Interviewer: The target is a lipid/polyisoprenoid-binding YceI-like domain-containing protein: MGIFGRKNTTDTTSTTATAPTAAVSPELAALTGTYTIDPAHTTIGFVARHAMVTNVKGGFQEFEGTLHLDGGDPAKSSAVIEVRMDSIDTGSSDRDTHLKSSDFFKTDEFPTMTFRSTKAEALGGDDYRITGDLSLLGVTKPLSIDLEFNGAARDPFGNERVGFEGKTEILRSEWGLTWNAALETGGVLVSDKIKLVFDISAIKQA

The starting nanobody, numbered sequentially along its chain, is: QVQLVESGGGLVQPGRSLRLSCAASGYSISLRLMAWYRQAPGKQRELVASIFAAGDTIYADSVKGRFTISRDNGKNTVYLQMNSLKPEDTAVYYCNVGQNEYWGQGTQVTVSS

This is the structural model for those sequences.
Amino acid sequence: MGIFGRKNTTDTTSTTATAPTAAVSPELAALTGTYTIDPAHTTIGFVARHAMVTNVKGGFQEFEGTLHLDGGDPAKSSAVIEVRMDSIDTGSSDRDTHLKSSDFFKTDEFPTMTFRSTKAEALGGDDYRITGDLSLLGVTKPLSIDLEFNGAARDPFGNERVGFEGKTEILRSEWGLTWNAALETGGVLVSDKIKLVFDISAIKQA
Amino acid sequence: QVQLVESGGGLVQPGRSLRLSCAASGYSISLRLMAWYRQAPGKQRELVASIFAAGDTIYADSVKGRFTISRDNGKNTVYLQMNSLKPEDTAVYYCNVGQNEYWGQGTQVTVSS
Repeated sequence: MGIFGRKNTTDTTSTTATAPTAAVSPELAALTGTYTIDPAHTTIGFVARHAMVTNVKGGFQEFEGTLHLDGGDPAKSSAVIEVRMDSIDTGSSDRDTHLKSSDFFKTDEFPTMTFRSTKAEALGGDDYRITGDLSLLGVTKPLSIDLEFNGAARDPFGNERVGFEGKTEILRSEWGLTWNAALETGGVLVSDKIKLVFDISAIKQA
Repeated sequence: QVQLVESGGGLVQPGRSLRLSCAASGYSISLRLMAWYRQAPGKQRELVASIFAAGDTIYADSVKGRFTISRDNGKNTVYLQMNSLKPEDTAVYYCNVGQNEYWGQGTQVTVSS
């Protein structure tokens, strides 16, 4: 009867369908949904080399973001993150004022930096790569970010959370930030290579 | 003080359109994510659409292709154009700034034959 009816017909075209079934994890599929970045538990940071020997670390204190996660097919996942550039904080008010000025970020003219994903890939395990367009200083260029999924949890307030860590490197000159004078008075060059570092916490919406 | 005032709701037949407005006062929306949420009776509040300061938009799957969010920063106002309305769109619609920072009082949309 039906059991014998699967008689090995194993029609070869039907065997290709097992890959989608094998890729679906009930736990990951249950994470599917729209998430809002939680700014209280998220950092969007950067590291720049100063004077060839010292790292200057900074972050952005104001940002908003929406993630669409598809736990059954990570390639359908997406993200949009928008950063308020005048929220930059490097721990030095003089440096921060200079970074916001027409010498650097021109935050009056270009108040936001935006990343909009165009592609998501599972790399195996908890590793993912998200590629998208980074718009900064009016210049839009592609950027790939390697992400590690840190897991999901329900917090004490009943929110469903997911966590990611990410990092990437950019060359600031590709976005037109080519001014090379030191961020402090000393004439010391800040490197073209900037590390971007992310620690993302997001809360599931409906 | 900050106020978000929604308007434009009402009773309409299926297939018709409505345009919701959310006027903000005491607060500039120009650099903020703005959103519309809705809550049907007995259900949790759900995201309908978001619009970022730079103009990027996000839509719930249930409304894609039918609803359009837009903003007019000069009028400090966000809109939701709702076309091809269905009975399942019946809800109170809320305007939101900063995801949970400020909320309006809501406007009722009822889609009934």

Designer: Every complex here is modeled, so structures and binding outcomes are predictions, not measurements.

Interviewer: What happens with L31→N, I58→F and G98→V in the binder?

Designer: That variant ranks far lower. In the starting design, our baseline, L31 in CDR1 rests against target R84 and P111, I58 in CDR2 meets target T66, and G98 in CDR3 grazes target E64. Polar asparagine may suit that first patch poorly, but the variant has no reliable placement to inspect.

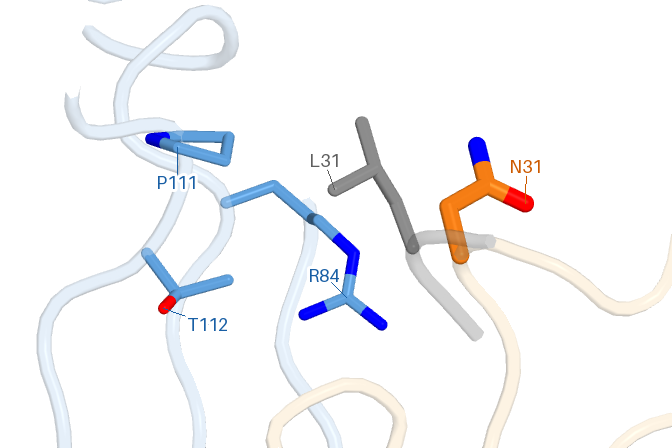
L31→N near target R84, P111 and T112, with old side chains gray, new ones orange and target residues blue. These views use one predicted model apiece and draw its polar contacts as dashes; some don't hold up in repeat predictions, and the text doesn't count them.

Interviewer: And L33→R with F52→L?

Designer: Together they are expected to hurt badly. Binder L33 contacts target E64, while the F52 ring in CDR2 covers target E64, G65, V80 and E82. Leucine offers less surface than that ring, though without a trustworthy pose the cause stays open.

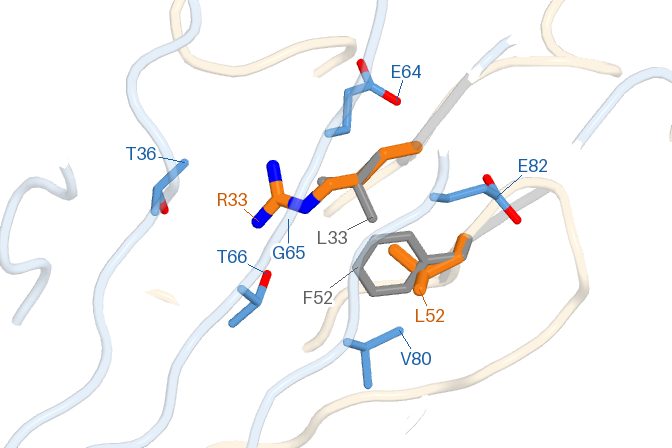
F52→L and L33→R, overlaid on the earlier pose, near target E64, G65, V80 and E82.

Interviewer: How about L31→F, F52→W and A53→H?

Designer: The prediction puts them far behind, with no settled complex. All three add bulk where the baseline already touches the target, including at A53, whose backbone hydrogen-bonds to target E82. Crowding is a plausible explanation.

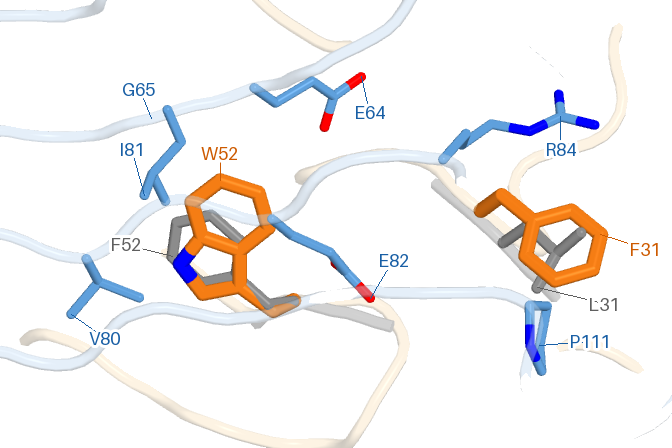
F52→W and L31→F near target V80, E82, R84 and P111.

Interviewer: What do R32→V, F52→L and I58→H do?

Designer: They rank much lower, and the binder's position is uncertain. Valine cannot make binder R32's salt bridge to target E64, and the side chains facing target V80 and T66 change too, so blame cannot be assigned.

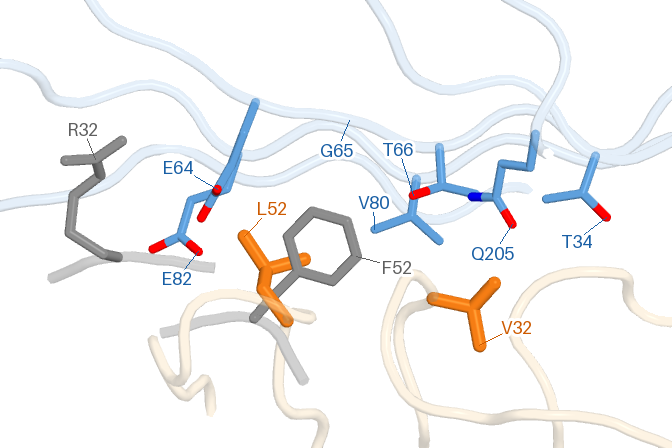
F52→L and R32→V near target E64, T66, V80 and E82.

Interviewer: What about D56→L and I58→V, both in CDR2?

Designer: This pair comes out ahead in the prediction and becomes the baseline. Binder L56 gives up aspartate's salt bridge to target R116, but still lies against R116 and V80 and now reaches T114. Binder V58 meets target V80 instead of T66. I infer that this patch of the target's strands welcomes nonpolar side chains, even at the cost of a charge pair.

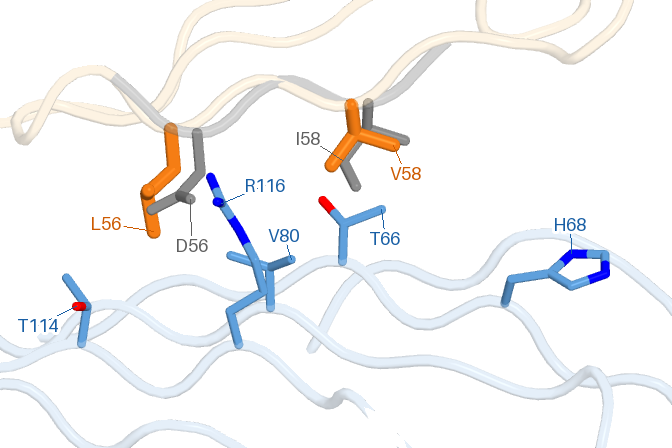
D56→L and I58→V near target T66, V80, T114 and R116.

Interviewer: From there, F52→W and T57→S?

Designer: The variant ranks far lower. Tryptophan covers the same target patch and adds E64, and binder Q99 gains a hydrogen bond to target T66. However, binder L33 loses its packing on target E64, L56 loses target T114, and S57 drops threonine's faint touch on target R116. The larger ring may unseat its neighbors.

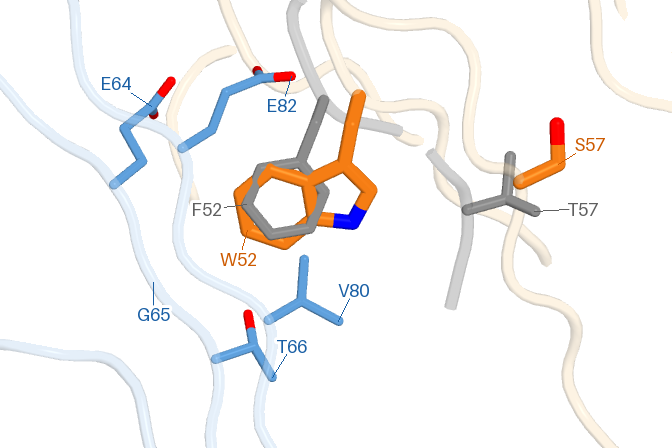
F52→W and T57→S, with target E64, G65, T66, V80 and E82.

Interviewer: How do L33→P, S50→E and A53→S fare?

Designer: They are expected to help, and all three carry forward. Binder E50 hydrogen-bonds to target T66, which the shorter serine only brushed. S53 trades alanine's backbone bond to target E82 for backbone and side-chain bonds to target E64. P33 stays against that glutamate but, having no amide hydrogen, loses leucine's backbone bond.

In the framework, Y37 gains contact with target A206, and R45 bonds to the target's Q205 backbone. Binder R32's salt bridge and L56's packing on target R116 disappear, so the new polar contacts may outweigh those losses.

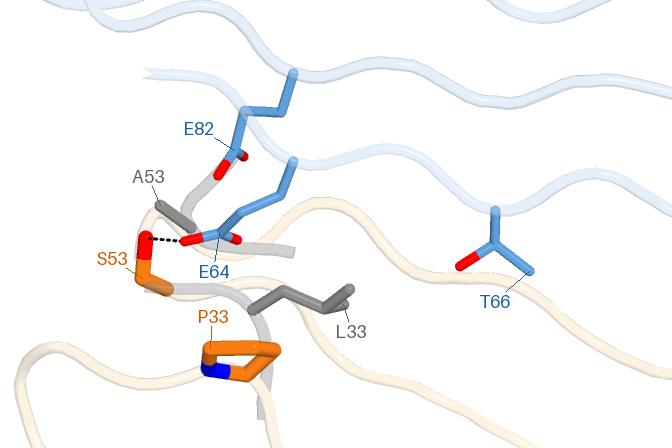
A53→S and L33→P near target E64, T66 and E82.

Interviewer: What about S53→N, G55→K and Q99→H?

Designer: They fall far behind in the prediction, with no dependable pose. The changes replace the serine bonded to target E64, a glycine skimming target E82 and a glutamine resting on target T36. The CDR2 turn may need small residues, but that is conjecture.

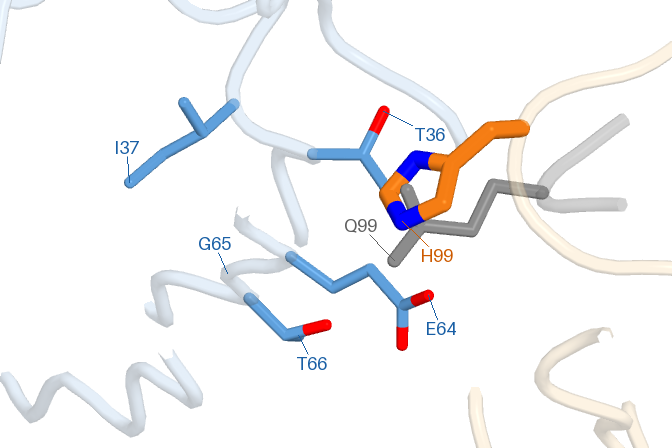
Q99→H, overlaid on the earlier pose, near target T36 and I37.

Interviewer: And E50→R, G55→L and L56→F?

Designer: That combination ranks much lower. It reverses the charge of the binder residue bonded to target T66 and adds bulk beside target V80, E82 and T114, where L56 sits. Either could disturb the fit; no clear binding arrangement emerges.

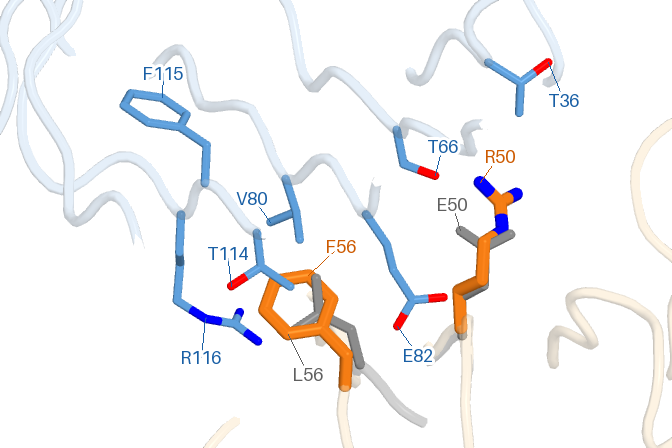
L56→F and E50→R, overlaid on the earlier pose, near target T66, V80, E82 and T114.

Interviewer: What comes of F52→L, V58→N and N100→V?

Designer: They are expected to hurt greatly. Leucine keeps target V80 and E82 but loses the ring's contact with E64, G65, T66 and I81. Binder N58 still meets target V80, while V100 in CDR3 loses asparagine's hydrogen bond to target Q205. Binder G55 gains a backbone bond to target E82, but framework Y37, R45 and L47 lose contacts, suggesting a looser interface overall.

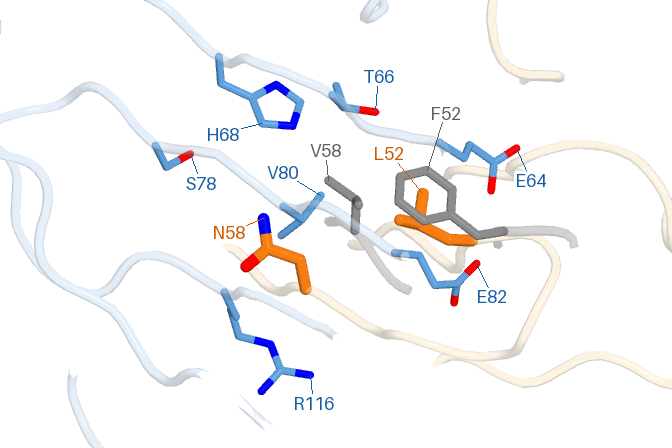
F52→L and V58→N near target E64, T66, V80 and E82.

Interviewer: How about A54→G, T57→E and Q99→L?

Designer: This variant ranks higher and becomes the baseline. Binder L99 extends glutamine's contact with target T36 to D38 and I203, plausibly because leucine suits the nonpolar isoleucine. G54 loses alanine's packing but keeps its backbone bond to target E82, and G55 adds another. E57 retains threonine's backbone bond to target R116, with no salt bridge apparent. Credit belongs to the set.

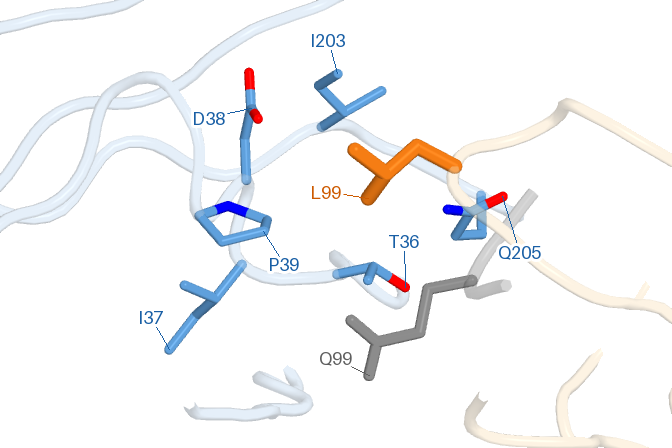
Q99→L, with the old binder overlaid on the new pose, near target T36, D38 and I203.

Interviewer: What about F52→Y, L56→F and L99→A?

Designer: The prediction leaves them far behind, without a credible placement. Alanine is probably too short to span target T36, D38 and I203 as leucine does, and both CDR2 changes enlarge residues already touching target V80 and E82.

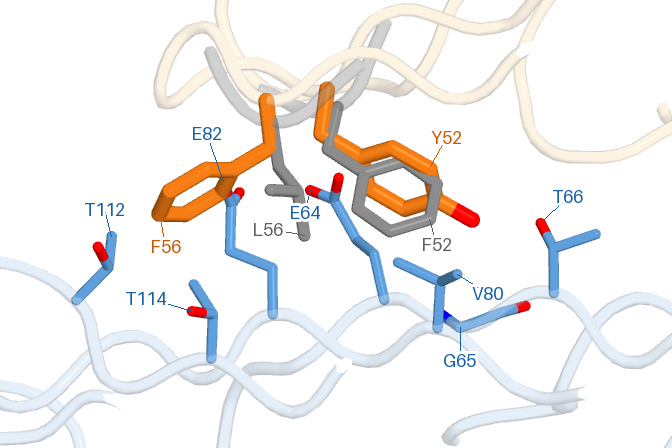
F52→Y and L56→F, overlaid on the earlier pose, near target G65, V80, E82 and T114.

Interviewer: And P33→R, F52→G and G98→S?

Designer: These rank far lower too, with the complex unresolved. Glycine removes the whole ring lying across the target's E64 and V80 strands, a likely cost. The changes also replace the proline against target E64 and a glycine just brushing target Q205.

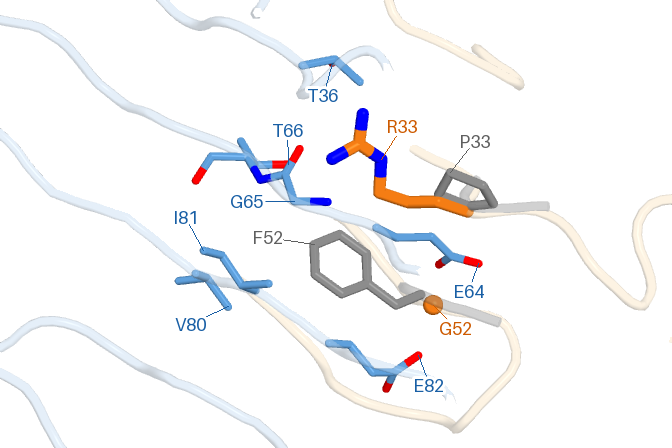
F52→G and P33→R, overlaid on the earlier pose, near target E64, G65, V80 and E82.

Interviewer: What do G54→A, G98→D and N100→F give?

Designer: They are expected to hurt, though less severely. Binder D98 gains packing and a hydrogen bond with target T36, and A54 keeps its backbone bond to target E82. But F100 loses asparagine's bonds to target K204 and Q205, G55 loses target E82, and L99 loses target D38. Binder F52 also exchanges target I81 for T66. The gains apparently do not compensate.

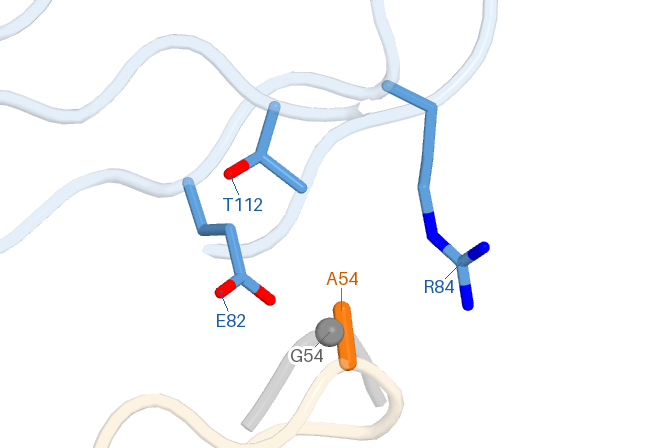
G54→A near target E82, R84 and T112.

Interviewer: How do P33→E, F52→Y and L99→F do?

Designer: They come out far behind in the prediction. Glutamate puts a negative charge where proline touches target E64, which may repel it, and larger side chains face target V80 and I203. No convincing pose is available to check either idea.

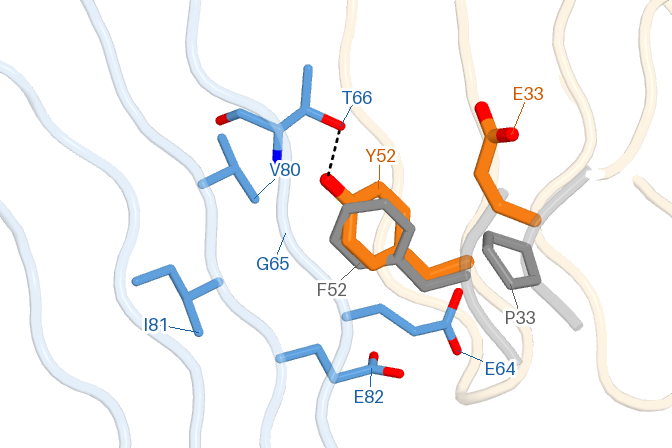
F52→Y and P33→E near target E64, G65, V80 and E82.

Interviewer: What about F52→Y with L99→Q?

Designer: The pair ranks much lower. Tyrosine hydrogen-bonds to target T66 but loses packing on V80 and I81, while glutamine keeps target T36 and loses D38 and I203. Binder L47 also leaves target T34, and G55 loses its bond to target E82. Added hydrogen bonds seem a poor exchange for that nonpolar contact.

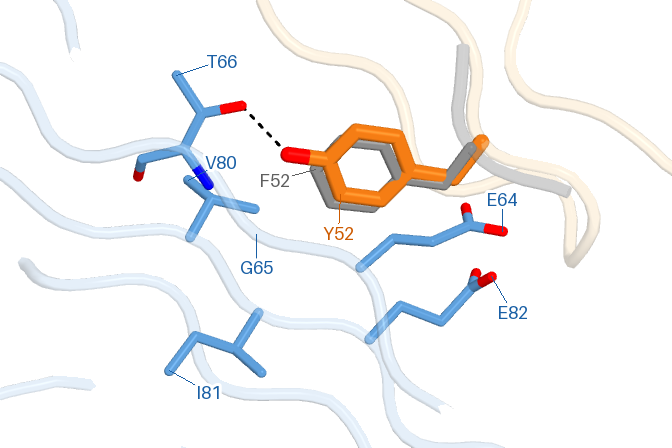
F52→Y near target T66, V80, I81 and E82.

Interviewer: And G54→R, L56→N and L99→M?

Designer: They are expected to hurt substantially, and the binder finds no reliable position. Arginine may crowd the turn bonded to target E82, asparagine puts a polar group by target V80, and methionine replaces the branched side chain against target I203. Their effects cannot be separated.

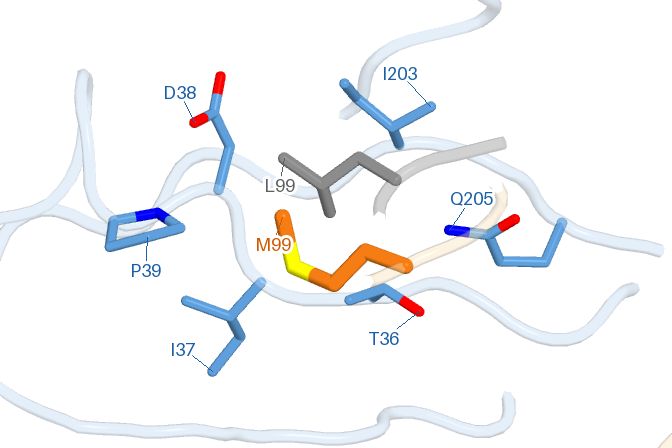
L99→M, overlaid on the earlier pose, near target T36, D38 and I203.

Interviewer: Which design is best overall?

Designer: The baseline carrying L33→P, S50→E, A53→S, A54→G, D56→L, T57→E, I58→V and Q99→L. It ranks far higher than the start, with a confidently predicted interface: QVQLVESGGGLVQPGRSLRLSCAASGYSISLRPMAWYRQAPGKQRELVAEIFSGGLEVYADSVKGRFTISRDNGKNTVYLQMNSLKPEDTAVYYCNVGLNEYWGQGTQVTVSS

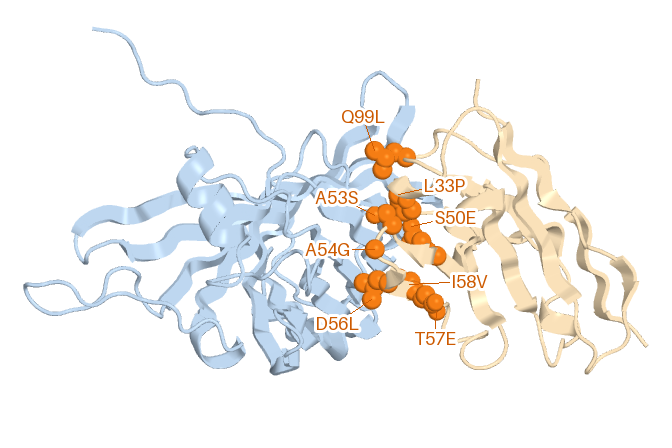
The final complex, with the target pale blue, the binder pale orange and side chains that differ from the start as orange spheres.

Interviewer: What does this target want from a binder?

Designer: The predictions favor CDR2 lying across the target's strands, with F52 covering target E64, G65 and V80 through E82, flanked by aliphatic L56 and V58 on target V80. They favor small residues in the turn: S53 bonds to target E64, and the G54 and G55 backbones to target E82. Binder P33 rests on target E64, E50 bonds to target T66, and the E57 backbone to target R116.

In CDR3, they favor nonpolar L99 against target T36, D38 and I203, and polar N100 bonding to target K204 and Q205. Framework Y37 and L47 add packing on target Q205, A206 and T34.

They argue against replacing F52, adding bulk at binder positions 53 to 56, putting a charge at 33 or making 100 hydrophobic. Every variant that does so ranks lower, but each carries several changes, so these cautions remain inferences.